Designing a minibinder against the chi subunit of DNA polymerase III

A tryptophan sat at the heart of the site, on a target helix that also carried acidic side chains. The neighbouring loops supplied a phenylalanine, an arginine and some prolines. The target was the chi subunit of DNA polymerase III from Aquisalimonas, and the design was a 64-residue minibinder that met it with two helices. Every structure and outcome here came from computer prediction, and none was checked by experiment.

Target sequence: MVQVDFHILDSDDARARLVYACRLTDKARERGHRVFLRVDDDGTAQTLDELLWTFRDRSFIPHAIDGPGAPDEPVLIGTGDAPSHGTGDLLVNLAGKPVAEPKAFQRIVEIGDNDPDVRRSARQRFRWYRDQGIEPEHRKVGQT

Starting binder sequence: MRLTPEEKAERLAEIQAQMEAIKAEYRRRRAAGGAGTPEFRAYEEEVNEAMEVLLEAKWEVEAS

That tryptophan was Trp53. In the starting model, the binder's Lys23 and Tyr26, from the first helix, and Val47 and Met51, from the second, gathered around it. The target's Phe60 offered a second aromatic surface, while its Asp49, Glu50, Arg56 and Glu73 formed salt bridges with the binder. Each step made one substitution in the working design, meaning the best design so far, and was judged against it.

Step 1. For the E44Q variant, the predicted verdict was an impaired binder. Glu44, on the binder's second helix, had rested against the target's Phe60, but the similarly sized, neutral glutamine only grazed it. The binder's Val47 and Asn48 also lost their packing on that ring. A new hydrogen bond from binder Gln16 to target Gln46 apparently did not make up for the looser fit.

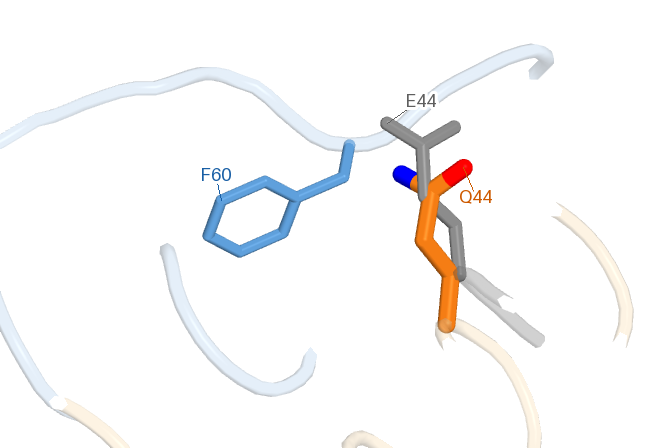
E44Q beside the target's Phe60, with the old side chain in gray, the new one in orange and target residues in blue. In every panel, a dashed line is a polar contact in that particular model; some don't hold up in repeat predictions, and the text doesn't count them.

Step 2. With R30I, modelled binding dropped. Arg30, on the first helix, had packed against the target's Pro62 and formed a salt bridge with Glu73, though it also lay near the target's like-charged Arg29. Isoleucine, shorter and uncharged, found no lasting partner. Contacts shifted elsewhere too, and binder Arg27 lost its hydrogen bond to the backbone of target His63. The arginine's reach and charge seemed worth the nearby repulsion.

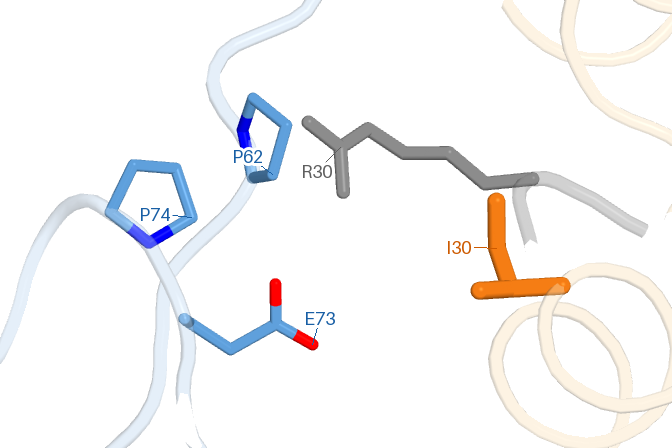
R30I with the target's Pro62, Glu73 and Pro74.

Step 3. When E45K was made, the binder was predicted to bind about equally well. Glu45, on the second helix, had formed a salt bridge with the target's Arg56, which the lysine hardly reached. Reversing the charge cost so little that this ion pair was probably a minor contributor, as solvent-exposed ones often are. The working design kept Glu45.

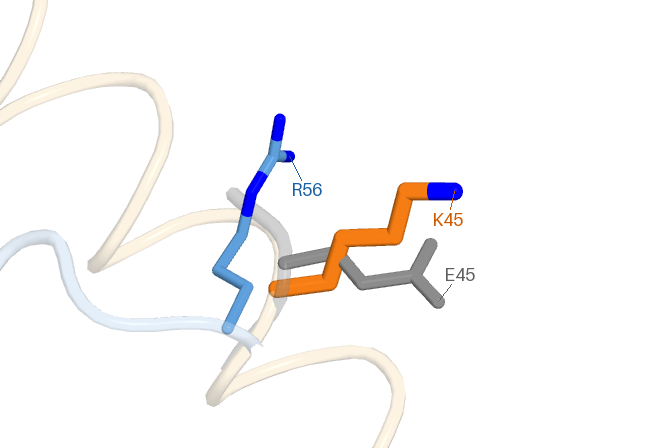
E45K next to the target's Arg56.

Step 4. The M51L variant was expected to bind far more weakly than the working design. Met51, on the second helix, had lain against the target's Trp53, and with leucine there the binder could not be placed reliably. Both side chains are hydrophobic, but methionine is unbranched and flexible, which may have let it settle against the flat ring.

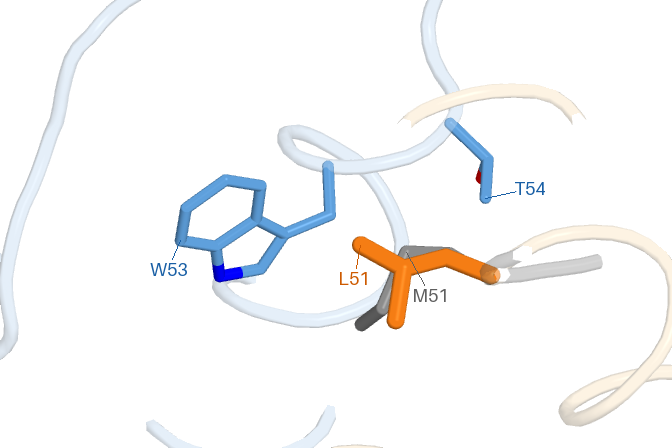
M51L with the target's Trp53 and Thr54.

Step 5. E44R gave an impaired binder in the prediction. Replacing the glutamate that touched the target's Phe60 with a longer, positive side chain left the binding position uncertain. Arginine can stack on aromatic rings, but there was no dependable sign that it did so here.

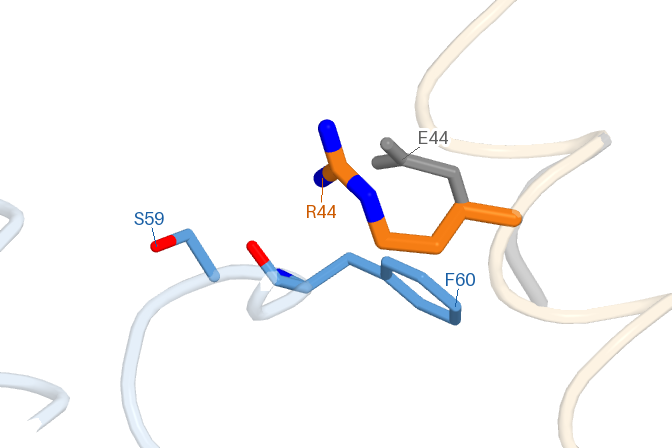
E44R near the target's Ser59 and Phe60, with the variant laid onto the earlier design's pose.

Step 6. Next came V47F, and computed binding fell sharply. Val47, on the second helix, had touched both Trp53 and Phe60 of the target. With phenylalanine, no convincing complex emerged. The likely explanation was crowding, since a space that suited valine might not hold another ring.

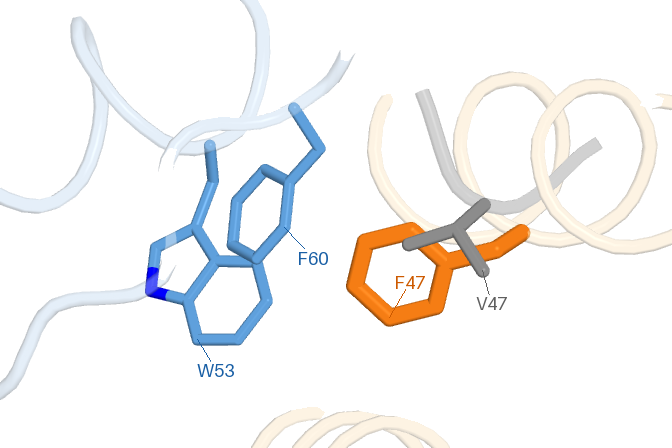
V47F with the target's Trp53 and Phe60.

Step 7. Once K23F was made, the binder was predicted to bind much worse. Lys23, on the first helix, had done two jobs, packing on the target's Trp53 and pairing its charge with Asp49. The phenylalanine variant had no well-defined position on the target. A rigid, neutral ring could not supply the salt bridge and may also have fitted poorly.

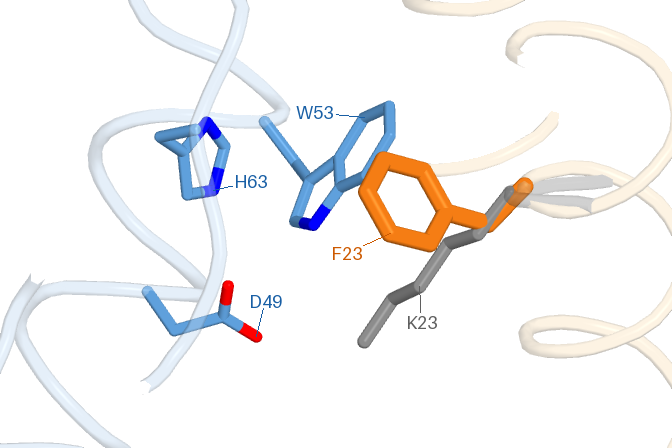
K23F near the target's Asp49, Trp53 and His63, with the variant laid onto the earlier design's pose.

Step 8. The V47Y variant showed far weaker predicted binding than the working design. As with phenylalanine, the valine's packing on the target's Trp53 and Phe60 gave way to an uncertain complex. Tyrosine's hydroxyl offered no rescue, which supported the idea that an aromatic ring was too bulky here.

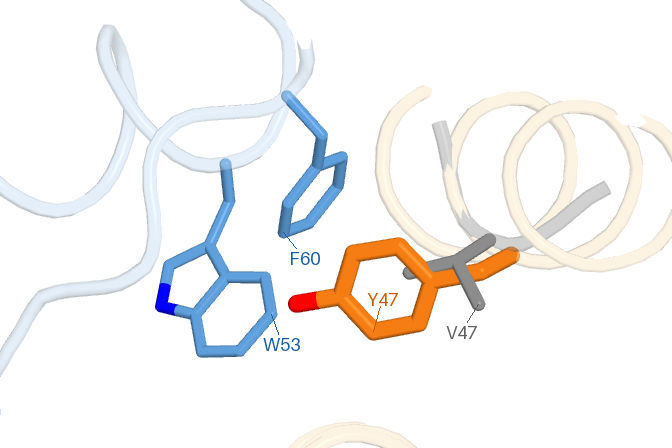
V47Y near the target's Trp53 and Phe60, with the variant laid onto the earlier design's pose.

Step 9. For M51I, the computed verdict was an impaired binder. Isoleucine packed on the target's Thr54, whereas methionine had packed on Trp53. The binder's Arg27 picked up contact with Trp53, but that was evidently not enough. Both branched replacements had now fallen short, suggesting that position 51 depended on shape as well as hydrophobicity.

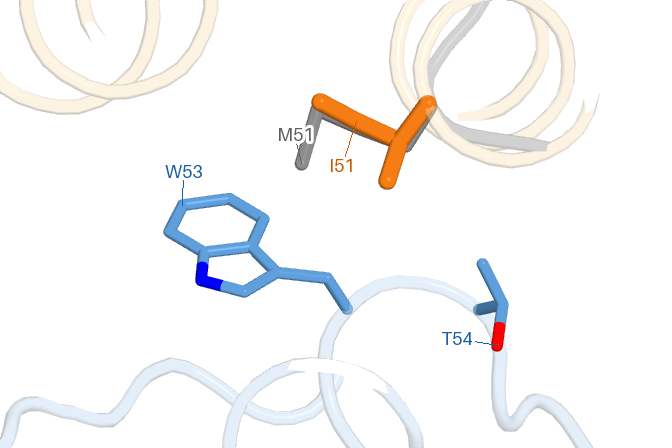
M51I with the target's Trp53 and Thr54.

Step 10. With R30L, binding dropped in the model. Like isoleucine, leucine kept neither the packing on the target's Pro62 nor the salt bridge to Glu73. The binder's Arg27 again lost its backbone hydrogen bond, Val47 came off the target's Phe60, and binder Glu49 replaced Glu45 as the partner of target Arg56. The repeated pattern suggested that Arg30 helped hold the whole binder in register.

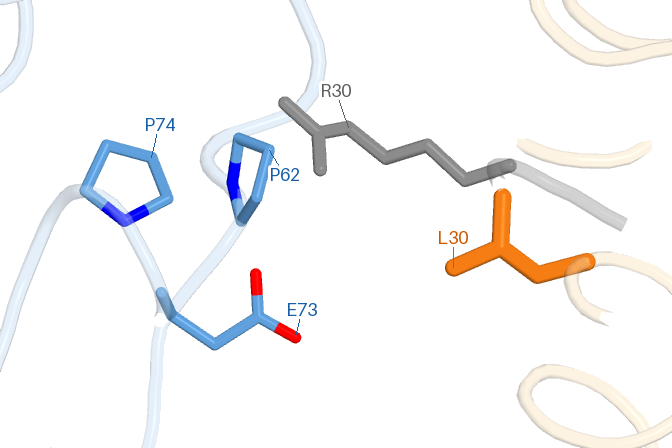
R30L with the target's Pro62, Glu73 and Pro74.

Step 11. When E44K was made, the binder was expected to bind worse. Lysine kept the glutamate's contact with the target's Phe60 and added a salt bridge to Asp57. However, the binder's Val47 and Asn48 slipped off Phe60, just as they had with glutamine. That shared packing seemed to matter more than an extra ion pair.

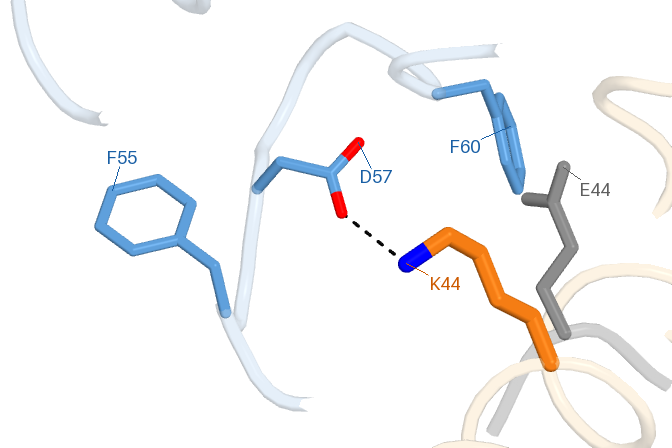
E44K with the target's Phe55, Asp57 and Phe60.

Step 12. The W59R variant was predicted to bind more strongly than the working design. Position 59 lay near the end of the second helix, and neither tryptophan nor arginine made lasting contact with the target. A salt bridge appeared elsewhere, between binder Glu49 and target Arg56, but the contacts did not clearly explain the gain. W59R was carried forward.

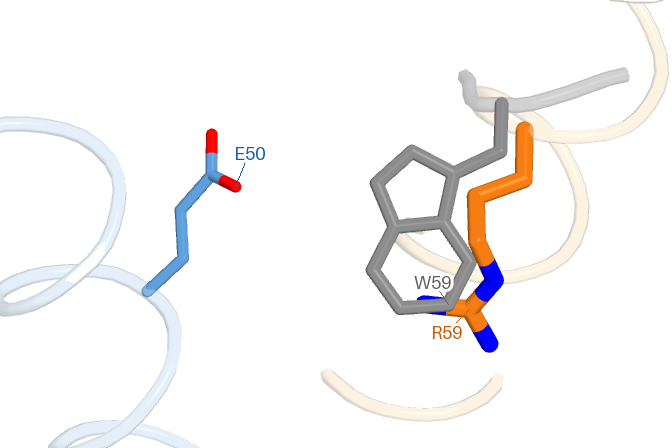
W59R with the target's Glu50.

Step 13. For R27F, the predicted verdict was a greatly improved binder. Arg27, on the first helix, had hydrogen-bonded to the backbone of the target's His63, packed on Pro71 and, in this working design, paired with Glu73. Phenylalanine gave up the polar links and packed against Trp53, Ala64, Pro71 and Glu73, while the binder's Arg30 also settled against Glu73. The ring appeared to fill a recess between the tryptophan and the loop, burying nonpolar surface better than arginine had. R27F joined the working design.

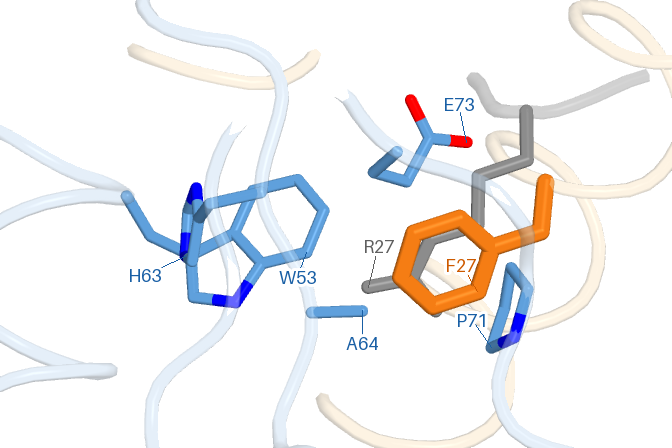
R27F among the target's Trp53, His63, Ala64, Pro71 and Glu73.

Step 14. With V47A, modelled binding declined. Alanine only brushed the target's Trp53 and no longer packed on Phe60. The binder's Phe27 also lost Trp53, and its Asn48 lost hydrogen bonds to the backbone of target Trp53 and Thr54. If the aromatic rings had been too large for this position, alanine looked too small to support its neighbours.

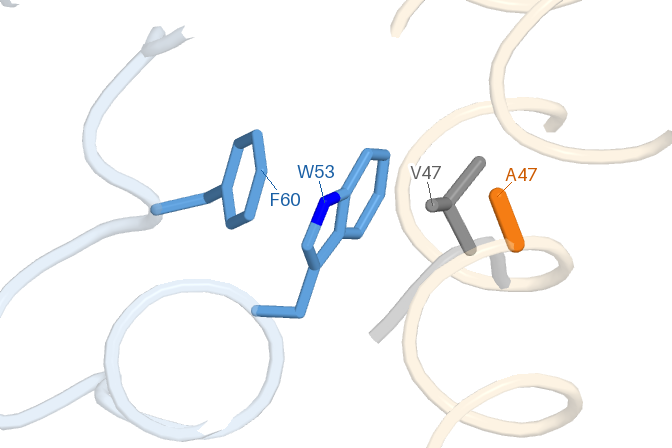
V47A with the target's Trp53 and Phe60.

Step 15. Once E44Y was made, the binder was expected to bind much worse. Tyrosine might have stacked on the target's Phe60, where glutamate had rested, but the model could not settle on a complex. Neutral, positive and aromatic replacements had all lost to glutamate, although the contacts never showed whether its charge or its fit was responsible.

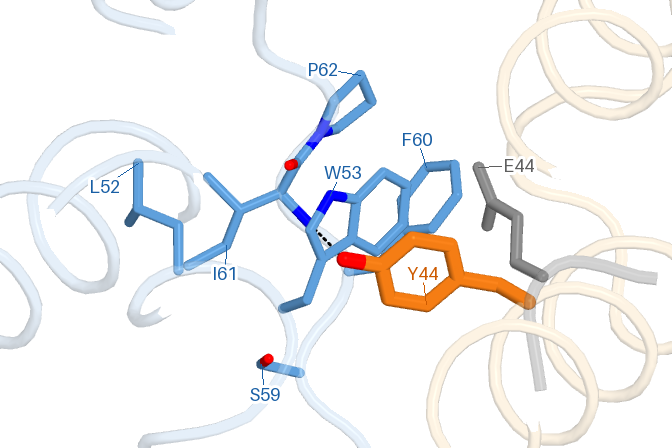
E44Y with the target's Leu52, Trp53, Ser59, Phe60, Ile61 and Pro62.

Step 16. The F27K variant showed far weaker computed binding than the working design. Lysine kept none of the ring's contacts with the target's Trp53, Ala64, Pro71 and Glu73. The binder's Arg30 also stopped packing on Glu73, and Val47 on Phe60. Alongside the earlier result with arginine, this suggested that the recess preferred a broad nonpolar face to a flexible positive chain, despite the nearby acid.

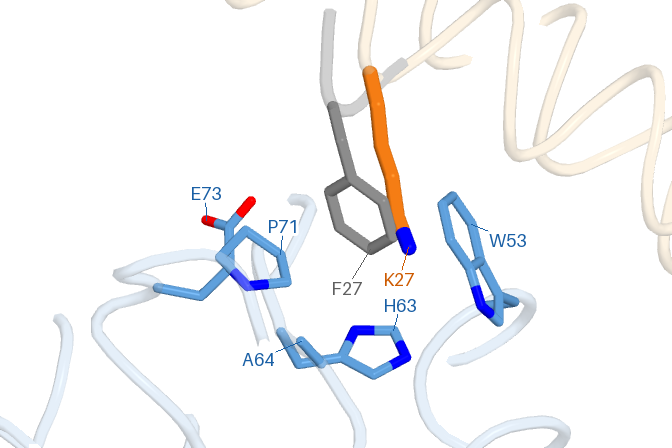
F27K among the target's Trp53, His63, Ala64, Pro71 and Glu73.

Step 17. M19Y gave an improved binder in the prediction. Met19, on the first helix, had made no consistent contact with the target. Tyrosine packed on Glu50 and Trp53 and hydrogen-bonded to Asp49 and the backbone of Glu50, while binder Asn48 gave up its packing on target Thr54. A ring tipped with a hydroxyl seemed well matched to this part-aromatic, part-acidic surface. M19Y was kept.

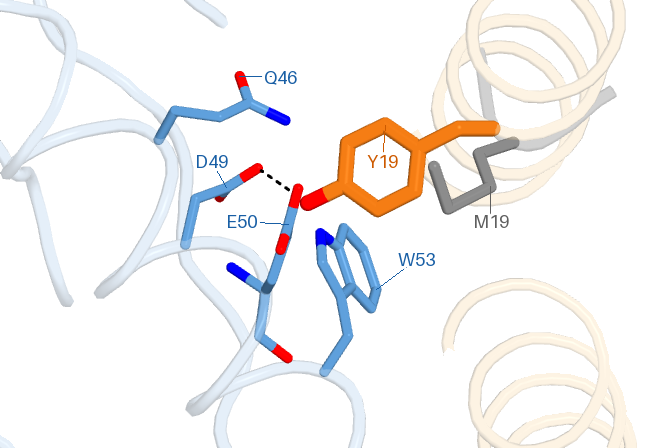
M19Y with the target's Gln46, Asp49, Glu50 and Trp53.

Step 18. E45K was tried again, now in the updated working design, and modelled binding held about steady. The salt bridge to the target's Arg56 disappeared, and lysine found no regular partner. Once more the ion pair looked dispensable, but removing it brought no advantage, so Glu45 stayed.

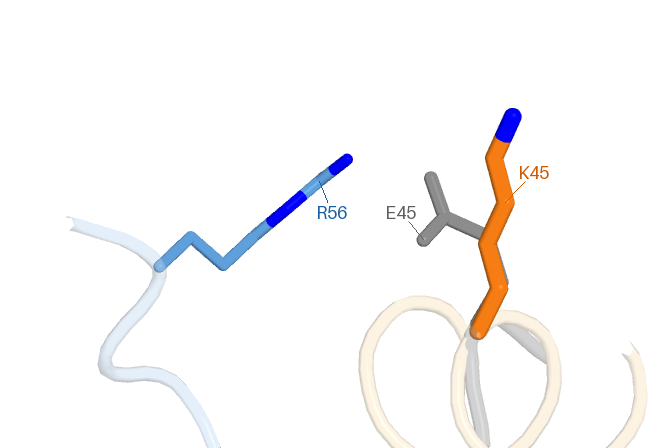
E45K beside the target's Arg56.

Step 19. When N48W was made, the binder was predicted to bind much worse. Asn48, on the second helix, had hydrogen-bonded to the target's Arg56 and the backbone of Trp53, while packing on Arg56 and Phe60. Tryptophan lost those bonds and lay against Asp57, Arg58 and Phe60. On the other helix, Phe27 left target Ala64 and Pro71, Tyr19 shifted towards Asp49, and Glu20 came close to that same negative charge. The bulky ring had probably pushed the binder out of register.

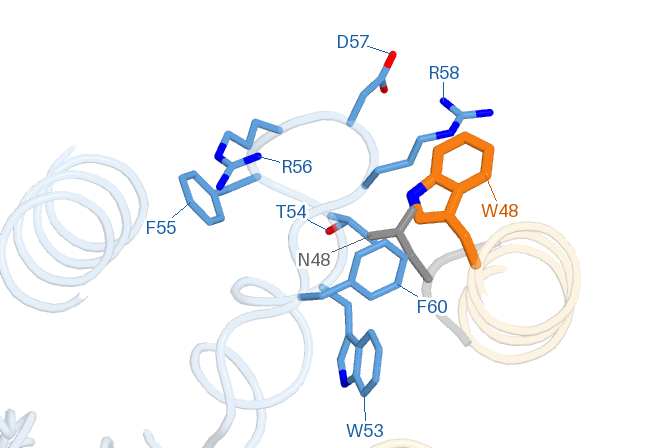
N48W with the target's residues from Trp53 to Arg58, and Phe60.

The best design overall was the one from step 17, carrying M19Y, R27F and W59R. It was predicted to bind far better than the starting design, and its interface was modelled with confidence.

Final binder sequence: MRLTPEEKAERLAEIQAQYEAIKAEYFRRRAAGGAGTPEFRAYEEEVNEAMEVLLEAKREVEAS

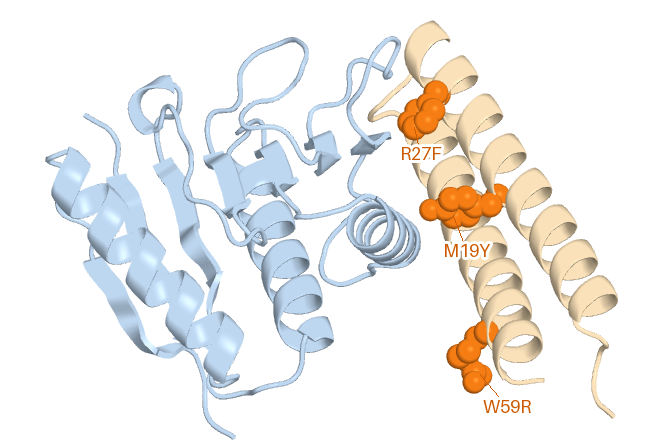
The final complex, with the target in pale blue, the binder in pale orange and the side chains that differ from the start as orange spheres.

The predictions favored a binder that closely surrounded the target's Trp53 and stayed seated on Phe60. On the first helix, that meant phenylalanine at 27 to fill the recess, tyrosine at 19 to combine packing with hydrogen bonds, and long positive side chains at 23 and 30 to reach the target's Asp49 and Glu73. The binder's Tyr26 touched both target rings but was never varied.

On the second helix, the predictions favored an exact fit: compact valine at 47, flexible methionine at 51, a small hydrogen-bonding asparagine at 48 and glutamate at 44. Position 45 tolerated either charge, and arginine beat tryptophan at 59 for unclear reasons. The changes to avoid were aromatic rings at 23, 44, 47 or 48, a shrunken 47, branching at 51, short hydrophobic residues at 30, and positive charge at 27 or 44.